The target was a DUF3862 domain-containing protein from Streptococcus: MKSKKLYYVTALVLASLSLAACSNTNNQTKTTTTSSSTNQIQAKNQDVRLSFNKVTTGTAANNFQGGSTLEQLVALFGQPTTHEQRQAGDATVEAYTWQIDAVSIEAQLYNNSTIAKSISNFSFIRDAKTSLADYQKLKVGQTTYSQAVQLLGEPDVMSHAVSSDAEQGQAIWTSGLKGESGTQIQLTFTNSVLATENQVGLTN

The starting binder was a nanobody, numbered sequentially along its chain: EVQLVESGGGLVQTGDSLRLSCAASGSDLSDSPMAWFRQAPGKQRELVARVFGANSTIYADFAKVRFTISRDTAKQTVYLQMSSLRPEDTAVYYCAVFFDPGLYWGQGTQVTVSS

Backbone model:
């Protein structure tokens, strides 16, 4: 058995996501007019954020294969801005970043398969429809990431990583929320199931 | 099955323009990024441009001034308009589409730019 222990690089990926979520509330691509039904204005680089959803990560069961390859990531985001090798437990991974205006994307690849992805410094422009009542439907230990997205909408930023021990994720909402400026939701997931939940400022 | 057919390559002179086309079939690809890559002799395949949706584009640095990618979503066709061609643009140009589980490739079309 040639299984390698791929220890998790969670701190670096999650730290990047946390920093990005706090750094900018101004998804301010000129929403001075508040017409929401027929003339919706999209956030700058929303297409990059949506392309990020097409990035897949490998699975520990498949020796971390099946994740997006570098060539696939290049088709989504263009040439990487940076590239470096990092140690992840017993294995070396290739870490790539893309800086597209303010939006930052990172992917870490093992044997040309994505095992960690993150996106930061993005917020959607959307009506404040997600309420405290919606948040309260979350069930730690039961709600899946997909179900959280159905309840709350797409997170503005998120990360996901696979290690020998578990899959871990973080997702943060800073837009589309009922509440005053600074309102947000922060969720973490282990093996795609809600592990922790936190919110600030949500109202009904 | 997704299939991609490139056309429009050929031999041209320095300074000429060419328009490449890539017709996609086999599935609904409206929600799939599409791209042009190129491979010059002895070099690795490199991105030229990609388009998502109708008009969300990313270009390689060498392409962003002289090349334009566009898409006709109704025809499931992506285009590459190349202007001010140079000998270093000589390559096989490949169309690609990002469709689960990955990239699908055309067979390529040769572009040769003579001085």

All structures and effects described here were computed with a structural model and, though plausible, have not been verified by measurement.

The first candidate carried the binder substitutions Pro33Tyr/Arg50Lys/Phe52Tyr/Leu103Tyr. In the starting design, Pro33 (CDR1) rested on target Lys54 and Leu76, and Arg50 (CDR2) hydrogen-bonded to target Ser51 and the Leu76 backbone. Phe52 (CDR2) covered target Asp47 and Leu50, while Leu103 (CDR3) lay against target Glu71, Gln72 and Ala75. Predicted binding was far weaker, and the starting design remained the current lead. No reliable binding mode emerged. The tyrosines may have crowded the interface, or lysine may have failed to reproduce arginine's hydrogen bonds.

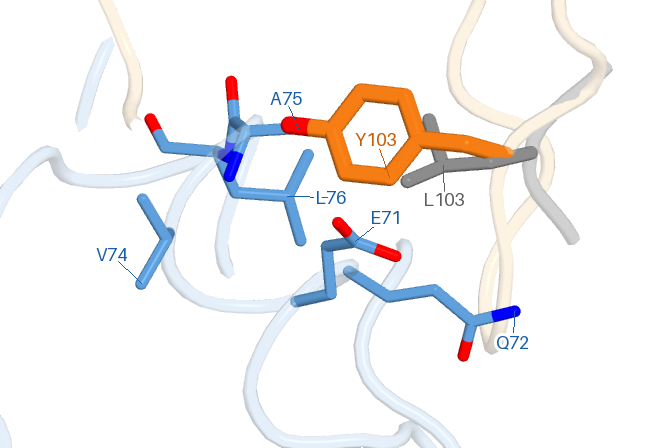
Leu103Tyr is laid onto the earlier pose near target Glu71, Gln72 and Ala75, with the old side chain gray, the new one orange and target residues blue. Each close-up shows one of several predicted models, with close polar atoms joined by dashes; some don't hold up in repeat predictions, and the text doesn't count them.

Next came Pro33Phe/Ser56Arg/Ile58Leu/Pro101Thr. Pro33 contacted target Lys54 and Leu76; in CDR2, Ser56 hydrogen-bonded to target Asp47 and Ile58 leaned on target Phe77; and Pro101 (CDR3) grazed target Gln72. The set was predicted to destabilize the complex greatly and was dropped. The binder could not be placed with confidence, possibly because phenylalanine and arginine needed more room than the residues they replaced.

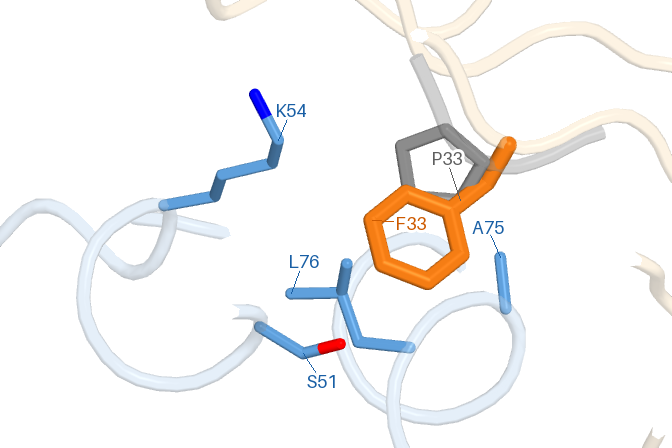
Pro33Phe is shown with target Ser51, Lys54, Ala75 and Leu76.

Ser56Tyr/Phe98Ile altered the serine bonded to target Asp47 and a CDR3 ring seated against target Lys54, Gln72 and Leu76. Predicted binding was weaker than for the current lead, which was kept. Tyr56 still touched Asp47 but made no hydrogen bond, and Ile98 met target Ala75 and Leu76 without reaching Lys54 or Gln72. Either loss could have been responsible.

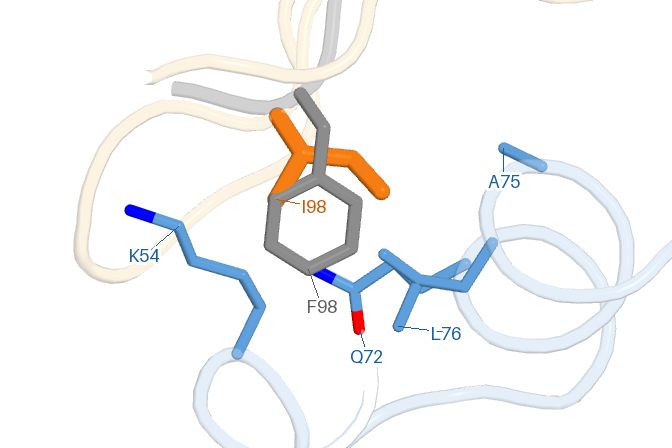
Phe98Ile is shown among target Lys54, Gln72, Ala75 and Leu76.

Ser56Arg/Ile58Phe/Phe98Leu/Leu103Phe changed the CDR2 contacts with target Asp47 and Phe77, along with the CDR3 side chains covering target Lys54, Glu71, Gln72, Ala75 and Leu76. This candidate was set aside with much weaker predicted binding. Its pose was uncertain, suggesting that hydrophobic character alone may not preserve the fit, although Arg56 could also have interfered.

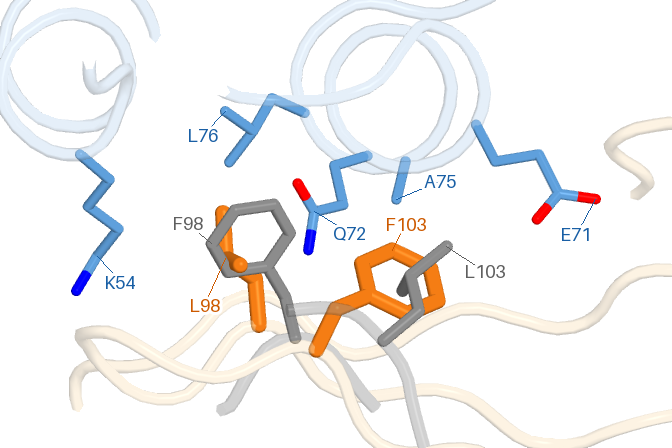
Phe98Leu/Leu103Phe is shown beside target Lys54, Glu71, Gln72, Ala75 and Leu76.

Pro33Val replaced only the proline lying on target Lys54 and Leu76. It was predicted to stabilize the complex, and this candidate became the current lead. Val33 kept the Lys54 contact, though not the Leu76 contact in this model. The contacts did not explain the gain; valine may have eased the backbone constraint of proline while staying compact and nonpolar.

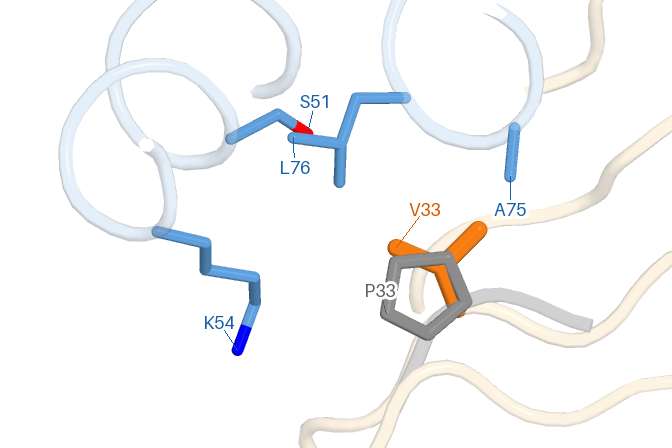
Pro33Val is shown with target Ser51, Lys54, Ala75 and Leu76.

Arg50Leu exchanged the arginine that, in the current lead, hydrogen-bonded to the backbone of target Leu76. Predicted binding became far weaker, so arginine was retained. No dependable pose was found. A leucine side chain cannot donate a hydrogen bond, and the substitution probably removed a polar anchor.

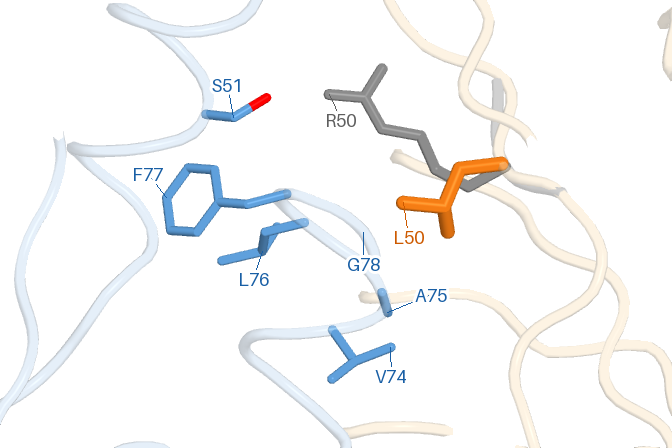
Arg50Leu is laid onto the earlier pose near target Ser51, Leu76 and Phe77.

Pro101Ser/Gly102Glu changed neighboring CDR3 residues that only brushed target Gln72. With stronger predicted binding, the candidate became the current lead. Ser101 hydrogen-bonded through its backbone to Gln72, while Glu102 remained peripheral. Elsewhere, binder Asp31 gained a salt bridge with target Lys54. Replacing proline frees a backbone amide and loosens a loop, which may have helped CDR3 settle against the target.

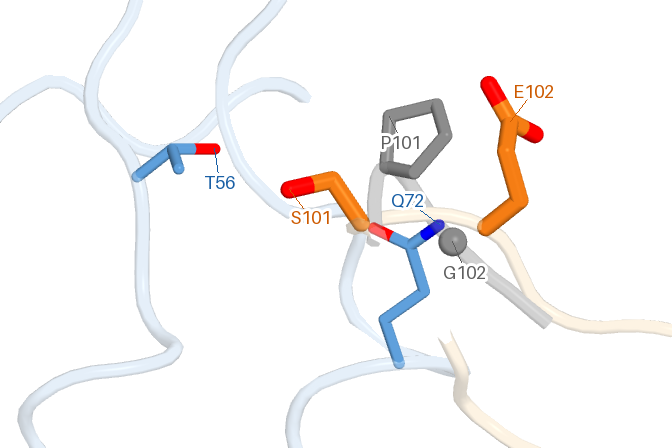
Pro101Ser/Gly102Glu is shown with target Thr56 and Gln72.

Ile58Phe put an aromatic ring in place of the branched side chain resting on target Phe77. A large destabilization of the complex was predicted, and Ile58 stayed. Phe58 touched target Phe77 and Gly78, but the binder's framework residue Phe37 lost contact with target Glu71. The bulkier side chain may have tilted the binder at the expense of packing elsewhere.

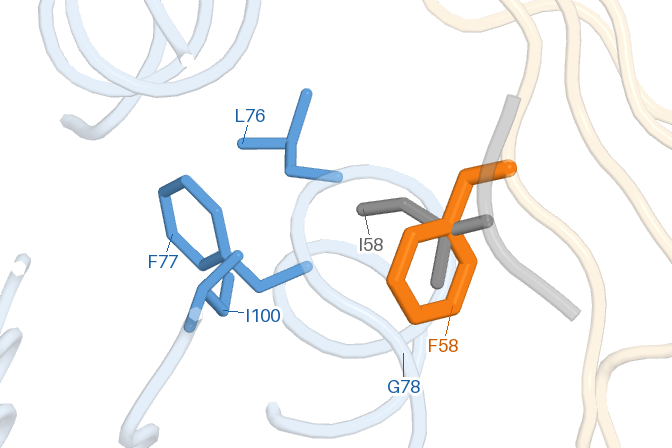
Ile58Phe is shown near target Leu76, Phe77, Gly78 and Ile100.

Phe98Trp enlarged the ring that met target Lys54, Gln72 and Leu76. Predicted binding was much weaker, and the substitution was discarded. Trp98 kept the same partners, yet binder Asp31 lost its salt bridge to target Lys54, Arg50 its hydrogen bond to target Ser51, and Leu103 its contact with target Glu71. Accommodating the indole probably displaced the surrounding interface.

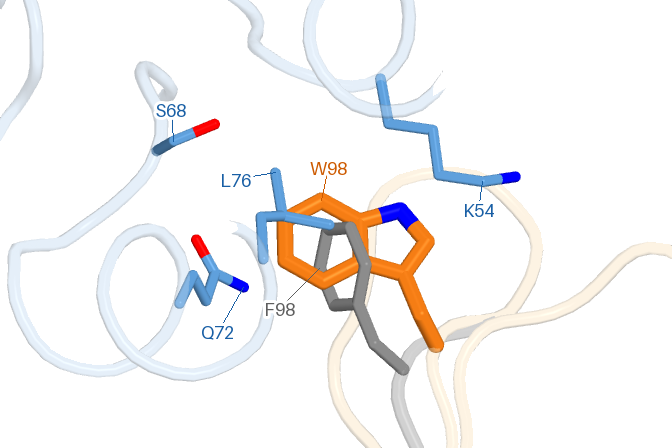
Phe98Trp is shown among target Lys54, Ser68, Gln72 and Leu76.

Phe52Thr/Ala54Ser/Asn55Met/Ser56Gly remodelled CDR2. Phe52 had lain against target Asp47, Leu50 and Lys54, and Ser56 against Asp47, whereas binder Ala54 and Asn55 made no persistent contact. Together the substitutions were predicted to stabilize the complex, and all passed into the current lead. Thr52 contacted target Asp47, Ser54 and Gly56 skimmed it, and Met55 had no steady partner. Binder Arg50 gained a salt bridge with Asp47. Smaller residues at positions 52 and 56 may have let these charges approach, but no substitution was tested alone.

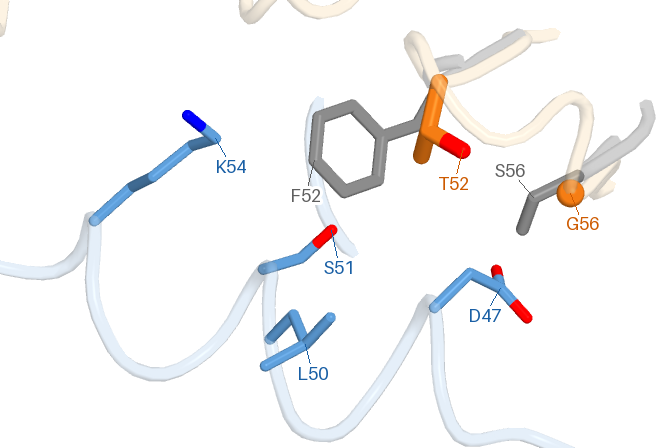
Phe52Thr/Ser56Gly is shown with target Asp47, Leu50, Ser51 and Lys54.

Ser101Gly/Leu103Tyr replaced a serine that by now only grazed target Thr56 and Gln72, and the leucine lying on target Glu71, Gln72 and Ala75. Binding was predicted to be far weaker, leaving the current lead in place. The model settled on no trustworthy arrangement. Tyrosine may have been too large for this helical surface, or glycine may have made the loop too mobile.

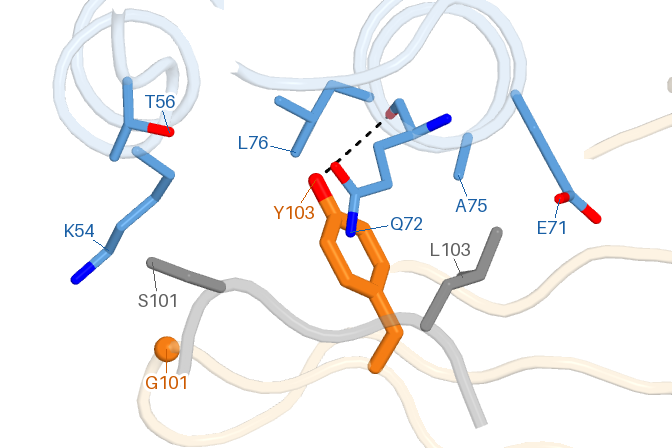
Ser101Gly/Leu103Tyr is shown near target Thr56, Glu71, Gln72 and Ala75.

Ser32Ala removed a hydroxyl from a CDR1 residue with no lasting target contact. Predicted binding was essentially unchanged, and the substitution was not adopted. Ala32 likewise found no partner, consistent with a position that contributed little to the interface.

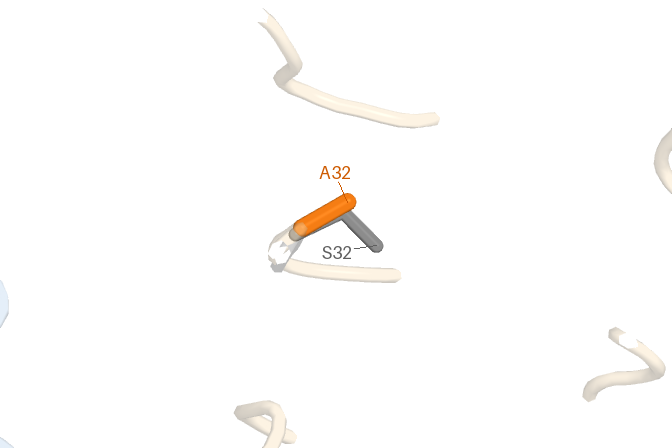
Ser32Ala is shown with no target residue close enough to be drawn.

In Arg50Asp/Ser54Met/Ser101Asn/Leu103Glu, the replaced arginine had bonded to target Asp47, Ser51 and the Leu76 backbone, and the leucine had covered target Glu71, Gln72 and Ala75. Ser54 had lightly touched target Asp47, and Ser101 target Thr56 and Gln72. The combination was predicted to destabilize the complex severely and was not kept. The binder moved to another surface: Asp50 hydrogen-bonded to target Thr144 and Gln147, Asn101 engaged target Lys129, Asp134, Lys137, Gln150 and Leu151, and Glu103 met target Lys137. Met54 had no steady contact. Repulsion of the new carboxylates by target Asp47 and Glu71 plausibly disfavored the original site.

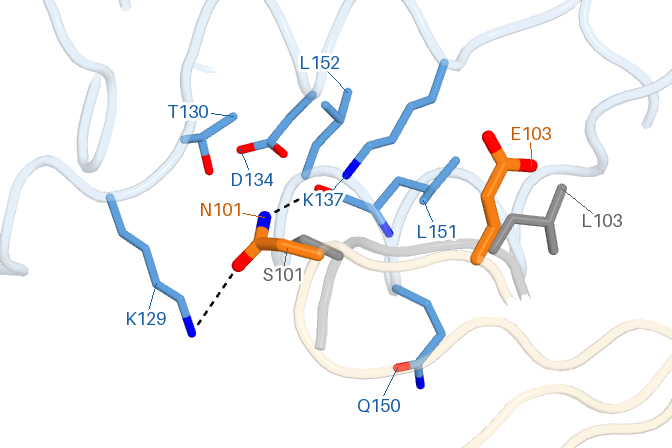
Ser101Asn/Leu103Glu is shown near target Lys129, Asp134, Lys137 and Gln150, with the earlier binder laid onto this candidate's pose.

Arg50Asn/Ser54Asn/Phe98Gly/Leu103Tyr again changed the CDR2 arginine and serine facing target Asp47, together with the CDR3 side chains spanning target Lys54, Glu71, Gln72, Ala75 and Leu76. The current lead was retained, as predicted binding was far weaker. No credible pose resulted. Asparagine lacks arginine's charge and reach, and glycine leaves no side chain for packing, so several anchors were probably lost together.

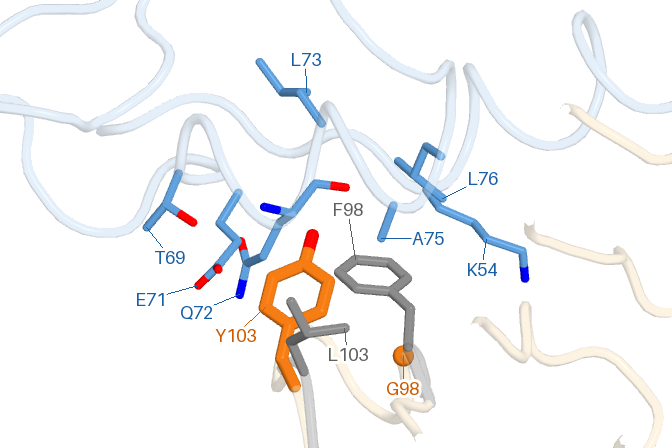
Phe98Gly/Leu103Tyr is laid onto the earlier pose near target Lys54, Glu71, Gln72 and Leu76.

Glu102Gly restored the original residue at a position in marginal contact with target Gln72. Predicted binding stayed about the same, and Glu102 was kept. Gly102 made similarly slight contact, suggesting that the earlier gain from Pro101Ser/Gly102Glu owed more to the change at position 101.

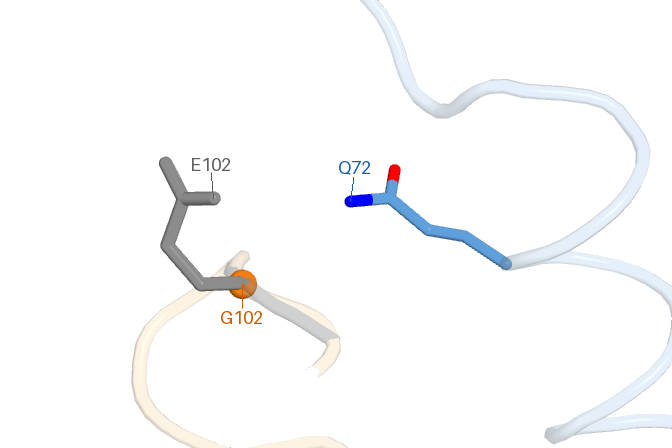
Glu102Gly is shown beside target Gln72.

The best design overall carried Pro33Val/Phe52Thr/Ala54Ser/Asn55Met/Ser56Gly/Pro101Ser/Gly102Glu. Its interface was modelled with confidence, and its predicted binding was far stronger than that of the starting design.

Its sequence was: EVQLVESGGGLVQTGDSLRLSCAASGSDLSDSVMAWFRQAPGKQRELVARVTGSMGTIYADFAKVRFTISRDTAKQTVYLQMSSLRPEDTAVYYCAVFFDSELYWGQGTQVTVSS

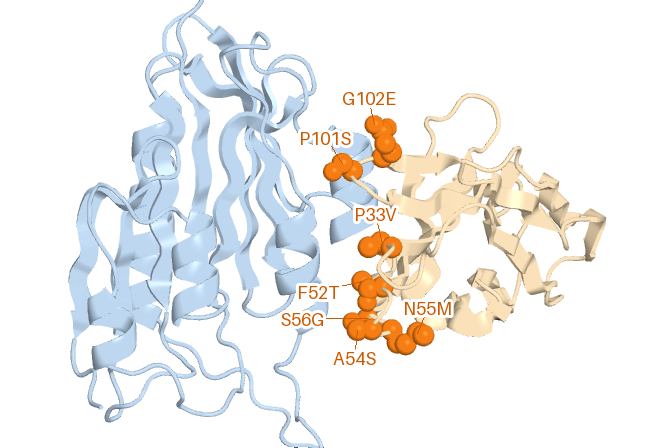
The whole final complex is shown with the target pale blue, the binder pale orange and the side chains that differ from the start as orange spheres.

Against this target, the predictions favored closely fitted nonpolar side chains supported by complementary charges. Binder Phe98 and Leu103, with framework Phe37, Leu47 and Trp105, covered the target helix from Glu71 to Leu76, while Ile58 met target Phe77 and Val33 met target Lys54 and Leu76. Salt bridges joined binder Asp31, Arg45 and Arg50 to target Lys54, Glu71 and Asp47, respectively. Single substitutions supported a compact valine at binder position 33, a long, hydrogen-bonding arginine at 50, a branched isoleucine at 58 and phenylalanine rather than a larger ring at 98. Grouped substitutions pointed, less firmly, to small residues at 52 and 56, serine rather than proline at 101, and leucine at 103, while positions 32 and 102 tolerated the changes tried. The predictions disfavored removing Arg50, adding bulk at 58 or 98, and combinations that placed aromatic residues at 33 or 103 or acidic residues opposite target Asp47 and Glu71.